The target is the resolvase/invertase-type recombinase catalytic domain-containing protein from Streptomyces sp. NBS 14/10.

Target sequence: MSLGRTYQVDRYGIYERLSRVTEASTSIERQDEACRVEVRRRNGRVVGVWTDEGVSGAKPPLERPGMRELLDHVMGMDALMVWKIDRIARSFLGFAEIVKKLDDHNVALISATEPVDMSGPTGR

Starting antibody Fv, with heavy (HC) and light (LC) chains each numbered sequentially: VH: EVQLVESGGGLIQPGGSLRLSCSASEFNFYRQSMTWVRQAPGKGLEWVSIIATPSLNNYADSVKGRFSISRDDSRNTLYLQMNSLRAEDTAVYYCARLVIEVNPSNPYSTKLIWGQGTMVTVSS VL: QSALTQPPSASGSPGQSVTISCTGTRSNIGGSIGVSWYQQHPGKAPKLIISEDNKRPSGVPARFSGSKSGNRASLTVSGLQTEDEADYYCSSLDFELDQLVFGTGTKVTVL

Computed backbone of the complex, before any changes:
Amino acid sequence: MSLGRTYQVDRYGIYERLSRVTEASTSIERQDEACRVEVRRRNGRVVGVWTDEGVSGAKPPLERPGMRELLDHVMGMDALMVWKIDRIARSFLGFAEIVKKLDDHNVALISATEPVDMSGPTGR
Amino acid sequence: EVQLVESGGGLIQPGGSLRLSCSASEFNFYRQSMTWVRQAPGKGLEWVSIIATPSLNNYADSVKGRFSISRDDSRNTLYLQMNSLRAEDTAVYYCARLVIEVNPSNPYSTKLIWGQGTMVTVSS
Amino acid sequence: QSALTQPPSASGSPGQSVTISCTGTRSNIGGSIGVSWYQQHPGKAPKLIISEDNKRPSGVPARFSGSKSGNRASLTVSGLQTEDEADYYCSSLDFELDQLVFGTGTKVTVL
């Protein structure tokens, strides 16, 4: 561990979402595994997993039960890990809302499969 | 400062294909949503497509099914694959960096940082 | 077809003020979505001059100002100068279509 570094991302929340019957290509189990592998690769710890099953990506993120509960616990995490960004939002407005909420609490947004890392103030 | 340079425009017959490229000079390209906007000669600006991540993208109805937006973050490059080109696709195509601002008192606004444009002419 | 409505032209003499309207719907400007304005000189790419309804980026002259009320936004150029002769476009995001939308454009002529 190098002295003098200002940020350490240790505590990861995981968010998982599956729309109803038509999303056969990726199960909750596959999302969970991919996210946990990436958290371990980053030397992090999973502090919680929140899941919305049978919830469309078109539904506003703040109207989803699992996402709402996750946001009640953002103080306990340094990063939120998702399989792909479309698990969070299928719209640019929904995406921007969640990014704002996470940024307000210095929580990074990270995708296990996409090169998106919005950690800290430089993520804007 | 981000500098965006489009290339790949030219003269093509109806029904043909072209791939446009947009090279970005900034190291944090992967953090930015990107968009294509076109302008037919003597006409106004028309939005074409937007991409934040491989799984979060959208298209104007006029190009949906014919155009495909993609990005290669390792090369800092945005692409627009244009198939089944029509005369009405004749335009200058601009690449732009899209910033979505979210604040508590006045949510959501967009800012575009524009490239120089590349000309596509579809003519028999 | 998803365009914000602007007058096709506006004109004024040097030193006068010109105001350009931009009218949207409840799914964009009328839904409290921010408005940006772009200036475009002939043969050049558009340049951002107003964002977040009324914010000027660094380097944009103070004579450019913006406002928004309901489903209408306005760009005002006070103290009009010859270099302000250009096309002006408003832009917003439509949250029902999840698309960027642009205004129809206004050509400003300095007389």
């Amino acid at each position: 561990m190098s002295l003098g570094r200002t940020y350490q991302v240790d505590r990861y929340g995981i968010y998982e979402r599956l729309s109803r019957v038509t999303e056969a290509s990726t199960s909750i189990e596959r999302q969970d595994e991919a996210c946990r592998v990436e958290v371990r690769r980053r030397n992090g710890r999973v502090v919680g997993v929140w899941t919305d099953e049978g919830v469309s990506g078109a539904k506003p993120p703040l109207e989803r039960p699992g996402m709402r509960e996750l946001l009640d616990h953002v103080m306990g995490m340094d990063a939120l890990m998702v399989w792909k960004i479309d698990r969070i939002a299928r719209s640019f407005l929904g995406f921007a809302e969640i990014v704002k909420k996470l940024d307000d609490h210095n929580v990074a947004l990270i995708s296990a499969t996409e090169p998106v890392d919005m950690s800290g103030p430089t993520g804007r | 400062e981000v500098q965006l340079v489009e290339s790949g425009g030219g003269l093509i017959q109806p029904g043909g294909s072209l791939r446009l490229s947009c090279s970005a000079s900034e190291f944090n390209f992967y953090r930015q949503s990107m968009t294509w906007v076109r302008q037919a000669p003597g006409k106004g600006l028309e939005w074409v497509s937007i991409i934040a991540t491989p799984s979060l993208n959208n298209y104007a109805d006029s190009v949906k099914g014919r155009f495909s937006i993609s990005r290669d973050d390792s090369r800092n490059t945005l692409y627009l694959q244009m198939n089944s080109l029509r005369a009405e696709d004749t335009a200058v195509y601009y690449c732009a960096r899209l910033v979505i601002e979210v604040n508590p008192s006045n949510p959501y606004s967009t800012k575009l940082i524009w490239g120089q444009g590349t000309m596509v002419t579809v003519s028999s | 077809q998803s365009a914000l409505t602007q007058p096709p032209s506006a004109s004024g003499s040097p030193g006068q003020s010109v105001t350009i309207s931009c009218t949207g719907t409840r799914s964009n400007i009328g839904g409290s979505i921010g408005v940006s304005w772009y200036q475009q000189h002939p043969g050049k790419a558009p340049k951002l001059i107003i964002s977040e309804d009324n914010k000027r980026p660094s380097g944009v002259p103070a004579r450019f100002s913006g406002s928004k009320s309901g489903n209408r936004a306005s760009l005002t150029v006070s103290g009009l100068q010859t270099e302000d002769e250009a096309d002006y476009y408003c832009s917003s995001l439509d949250f029902e279509l999840d698309q960027l939308v642009f205004g129809t454009g206004t050509k400003v002529t300095v007389l």

All structures here, and all verdicts on whether binding rose, fell or held steady, were computed rather than measured.

The first variant was HC P54A, at a CDR-H2 proline that had no stable contact with the target. The swap was predicted to be neutral. Alanine made no stable contact either, and although HC Y30 picked up target P121, the starting design remained the template.

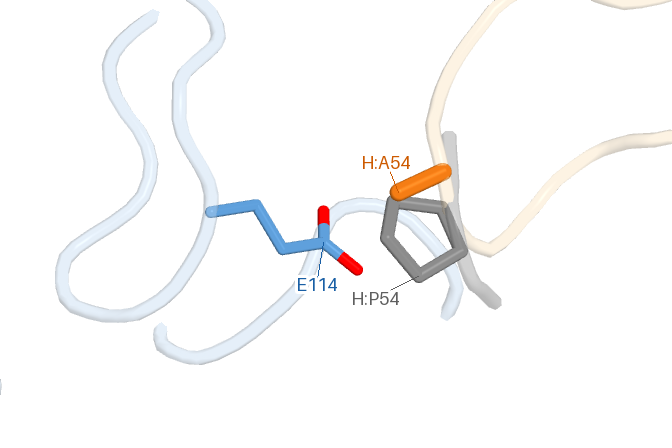
HC P54A beside target E114, with the old side chain in gray, the new one in orange and the target in blue. In every panel, a dashed line is a polar contact in that particular model; some don't hold up in repeat predictions, and the text doesn't count them.

HC P54I revisited that proline together with LC F95Y, whose CDR-L3 phenylalanine lay against target L93. The modelled interaction was essentially unchanged. The isoleucine only grazed target E114 and the tyrosine only grazed target L93, so neither offered much new surface.

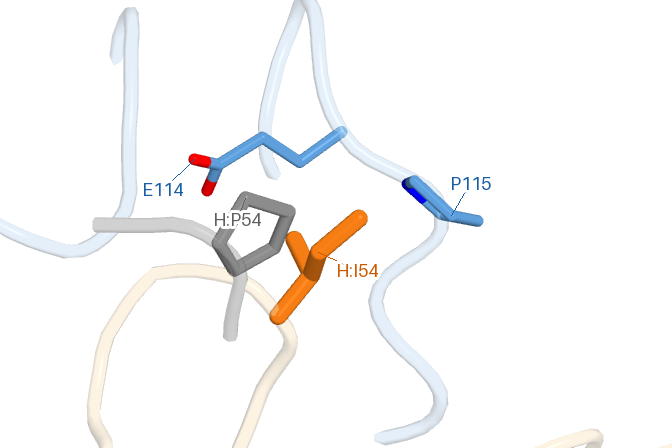
HC P54I with target E114 and P115.

Next, HC P54K was paired with HC L56Y. The leucine, also in CDR-H2, had nestled against target R90, S91, F92 and F95. This variant was computed to be unfavorable. It could not be placed on the target with confidence, so its contacts cannot be interpreted. Tyrosine may have been too large for the leucine's niche, but the lysine could also have been responsible.

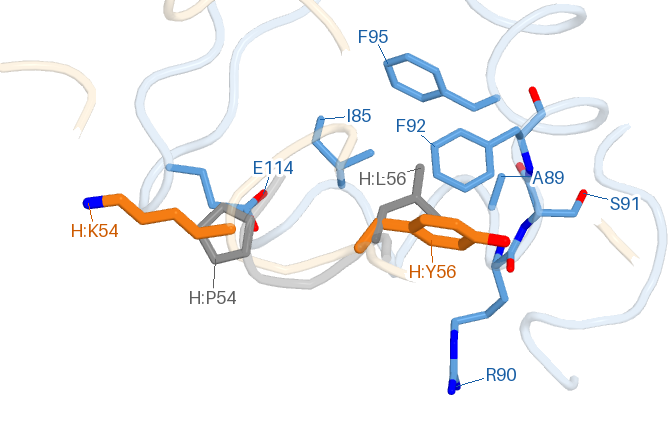
HC L56Y and P54K laid onto the earlier design's pose, near target R90, S91, F92, F95 and E114.

HC S33I replaced a CDR-H1 serine that only brushed target F92. The modelled interaction got stronger, and this became the template. Isoleucine packed against both F92 and F95 of the target, while HC I100 gained target L93. A branched hydrocarbon probably covered those aromatic rings better than a small polar side chain could.

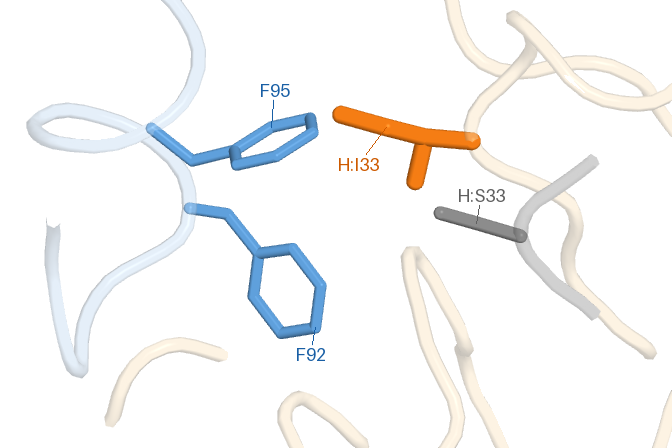
HC S33I with target F92 and F95.

HC I33W then changed that new isoleucine, alongside HC I50V, which shortened another residue resting on target F92. The pair was predicted to be deleterious. Both replacements kept their partners and HC L56 gained target I85, but HC Y30, A52 and T53 lost their packing on target M118, F92 and F95, respectively. The bulky indole may have displaced its neighbors, though the valine's share is unknown.

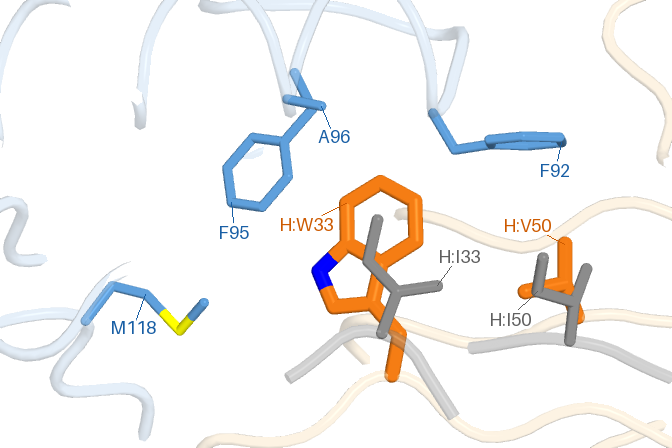
HC I33W and I50V with target F92, F95, A96 and M118.

HC N28H and T53D altered a CDR-H1 asparagine that skimmed target P121 and a CDR-H2 threonine that contacted target I85 and F95. Predicted binding stayed about level, and neither swap was kept. Histidine found no lasting partner, while aspartate retained I85 but sat near the like charge of target E114. New contacts elsewhere may have offset that repulsion: HC Y30 hydrogen-bonded to the backbone of target L109, and LC I33 reached target L93.

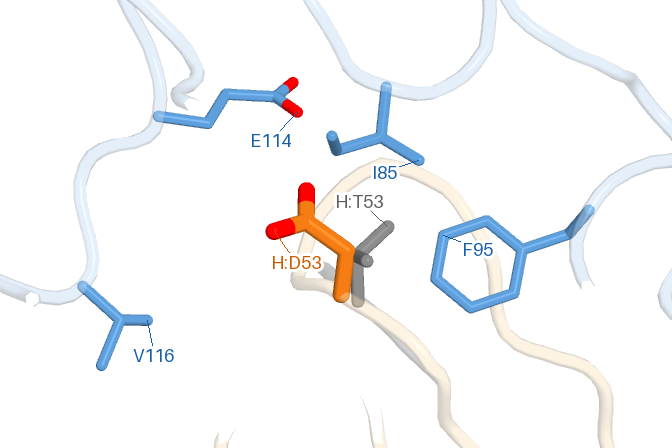
HC T53D with target I85, F95, E114 and V116.

Another variant combined HC T53I, at the same threonine on target I85 and F95, with HC P54G at the noncontacting proline. The modelled interaction got weaker. Isoleucine kept both partners and added target M118, and other contacts appeared too, although HC L56 lost target S91. These contacts do not readily explain the result. Replacing rigid proline with flexible glycine may have loosened CDR-H2.

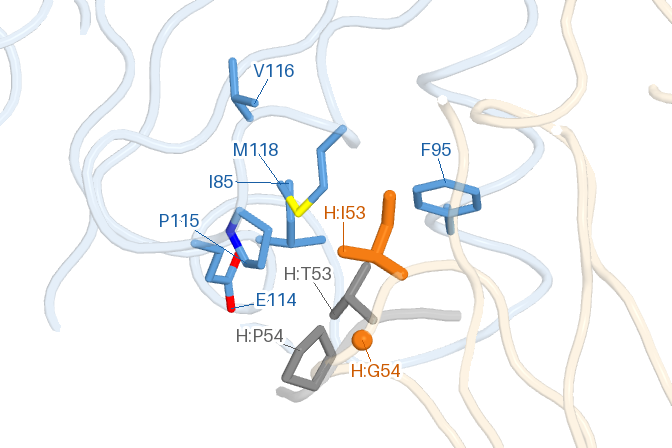
HC T53I and P54G with target I85, F95, E114 and M118.

HC R31I came with LC D98N. The CDR-H1 arginine had only marginal contact with target M118 and G123, while the CDR-L3 aspartate lay against target S91 and F92 and hydrogen-bonded to the F92 backbone. Together they were computed to be favorable, and both entered the template.

HC I31 now packed on target F95. LC N98 preserved the aspartate's contacts and added a hydrogen bond to the backbone of target R90, plausibly because an amide can donate as well as accept. HC S55 also engaged target K84 and the I85 backbone, and LC I33 met target L93. Either swap, or both, could account for the gain.

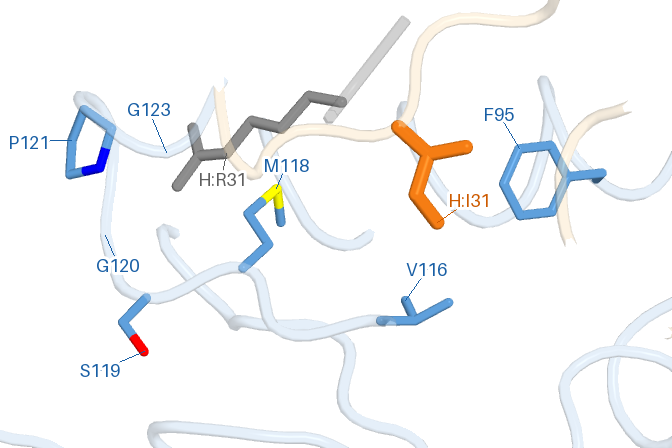
HC R31I with nearby target residues including F95, V116 and M118.

HC N28D changed the asparagine that by now lightly touched target T122. It was predicted to be neutral and was left out. Aspartate merely brushed target T122 and G123. As with histidine earlier, the position seemed too peripheral to matter much.

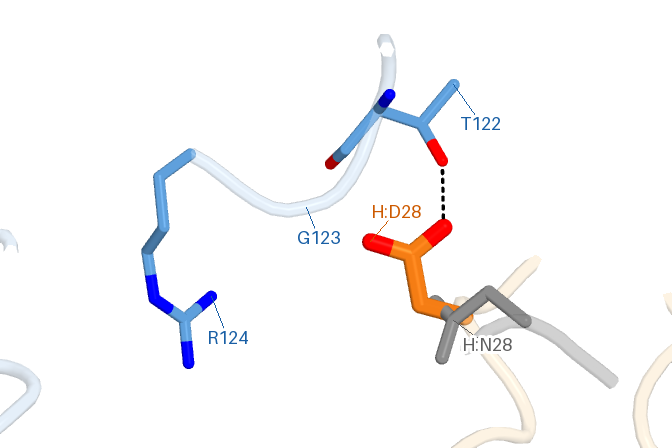
HC N28D with target T122, G123 and R124.

HC F29H and LC N98Y replaced a CDR-H1 phenylalanine that grazed target S119 and the asparagine bonded to the target's R90 and F92 backbone. The modelled interaction got much weaker. Histidine only skimmed target M118, and tyrosine lay on target R90 and S91 without either hydrogen bond. HC I31 gained target V99, while HC V102 lost target E97. The missing bonds were a likely cause, though losing the phenylalanine could also have disturbed its own loop.

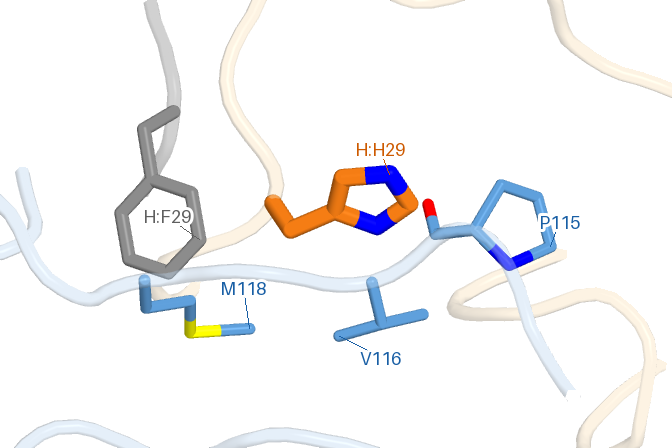
HC F29H near target P115, V116 and M118, with the old binder laid onto the new pose.

HC S105D in CDR-H3 and LC S32K in CDR-L1 each replaced a serine with no persistent target contact. This combination was predicted to be beneficial and became the template. The aspartate still had no stable partner, but the lysine formed a salt bridge with target E97. A long, positive side chain reaching that glutamate is the likelier explanation, although the swaps were never tested separately.

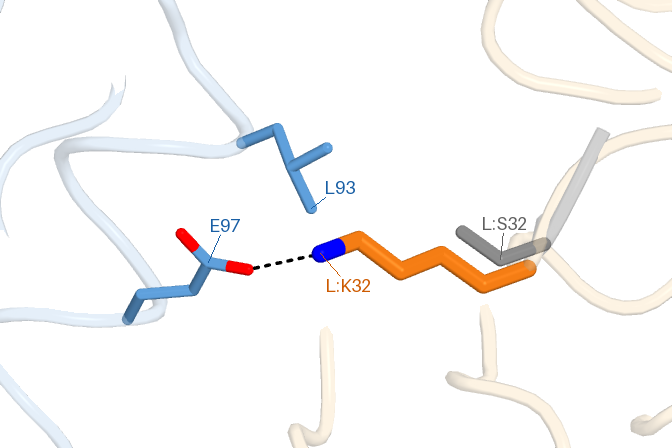
LC S32K with target L93 and E97.

Then came HC V102L and LC L93I. The CDR-H3 valine sat against target A96, E97 and K100, and the CDR-L3 leucine lightly touched target F92 and L93. The result was computed to be unfavorable. HC L102 lost target A96, and HC Y108 stopped packing on target E97, even as LC I93 and HC I100 settled against target L93. The longer leucine may have fitted this face of the helix less well than compact valine.

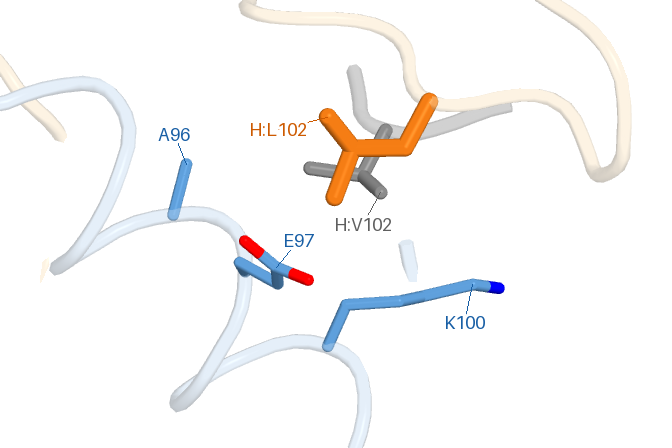
HC V102L with target A96, E97 and K100.

HC Y108I, on its own, removed a CDR-H3 tyrosine that lay across target L93 and E97 and hydrogen-bonded to the glutamate. It was predicted to be strongly deleterious. Isoleucine held only L93, the pose shifted, and both the LC K32 salt bridge and the HC I31 contact with target F95 disappeared. Tyrosine's ring and hydroxyl apparently helped anchor the whole arrangement.

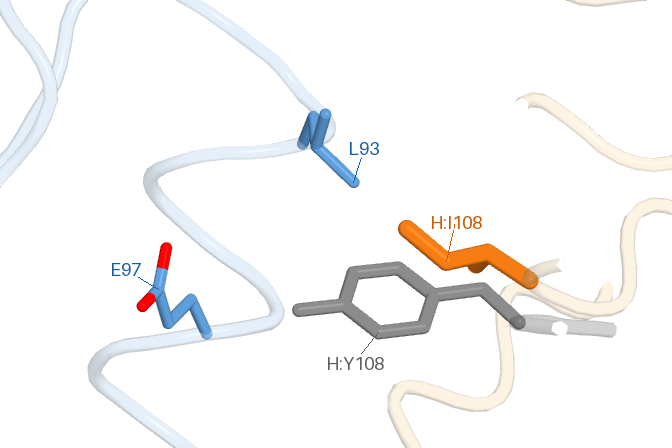
HC Y108I with target L93 and E97.

HC I51Y changed a CDR-H2 residue at the edge of target F92, while LC N98W replaced the asparagine bonded to the target backbone. Modelled binding fell sharply. Tyrosine made no lasting contact, and tryptophan touched target S91 and F92 but formed neither hydrogen bond. The pose moved, trading contacts with target K84, V116 and M118 for others on L93, F95 and A96. This again suggested that bulk at LC 98 cannot replace backbone bonding, though HC Y51 may have contributed.

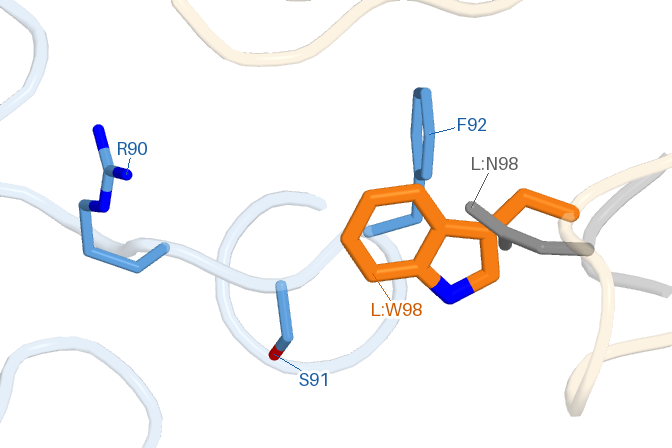
LC N98W with target R90, S91 and F92, the old binder laid onto the new pose.

HC I33H replaced the isoleucine on target F92, and LC N98D returned the backbone-binding asparagine to its original aspartate. This was computed to be highly unfavorable. Histidine contacted target F92 and F95, while aspartate kept the F92 hydrogen bond but lost the one to R90. The LC K32 salt bridge also went, as did packing of HC I31 on target F95 and HC V102 on target E97. Since earlier templates had accommodated aspartate, a polar ring against the phenylalanines probably added to the loss.

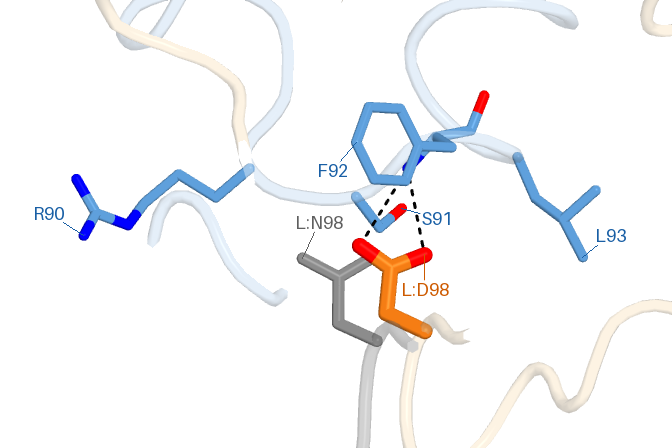
LC N98D with target R90, S91, F92 and L93.

The best design carried HC R31I, S33I and S105D with LC S32K and D98N. It had a confidently modelled interface and was predicted to bind far better than the start.

Its sequence: VH: EVQLVESGGGLIQPGGSLRLSCSASEFNFYIQIMTWVRQAPGKGLEWVSIIATPSLNNYADSVKGRFSISRDDSRNTLYLQMNSLRAEDTAVYYCARLVIEVNPDNPYSTKLIWGQGTMVTVSS VL: QSALTQPPSASGSPGQSVTISCTGTRSNIGGKIGVSWYQQHPGKAPKLIISEDNKRPSGVPARFSGSKSGNRASLTVSGLQTEDEADYYCSSLDFELNQLVFGTGTKVTVL

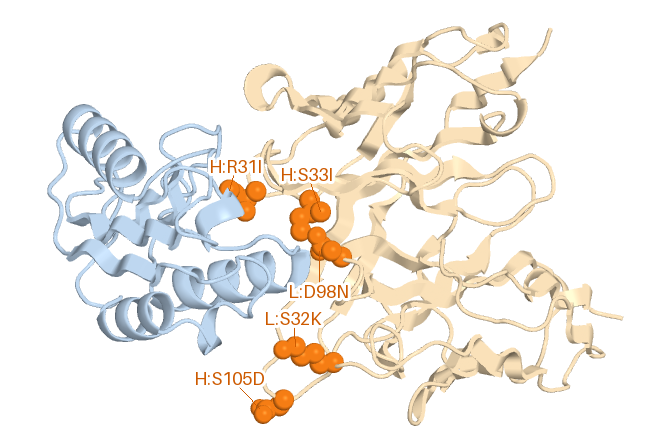
The final complex, with the target in pale blue, the binder in pale orange and side chains that differ from the start as orange spheres.

Overall, the predictions favor moderately sized aliphatic side chains around target F92 and F95, supplied by HC I31, I33, I50, A52, L56 and I100. Further along that helix, they favor compact HC V102 against target A96 and K100, and LC I33 against target L93. Target E97 is best served by a hydrogen-bonding tyrosine at HC 108 and a positive partner at LC 32. The target's R90 and F92 backbone suits a small amide at LC 98, while the hydroxyl-bearing HC T53 and S55 engage the region around target I85 and E114.

The models argue most clearly against losing HC Y108. With less certainty, because the swaps came in pairs, they also disfavor rings at HC 33, HC 56 or LC 98, glycine or lysine at HC 54, and leucine at HC 102. Changes at HC 28, or alanine or isoleucine at HC 54, offered little predicted gain or loss.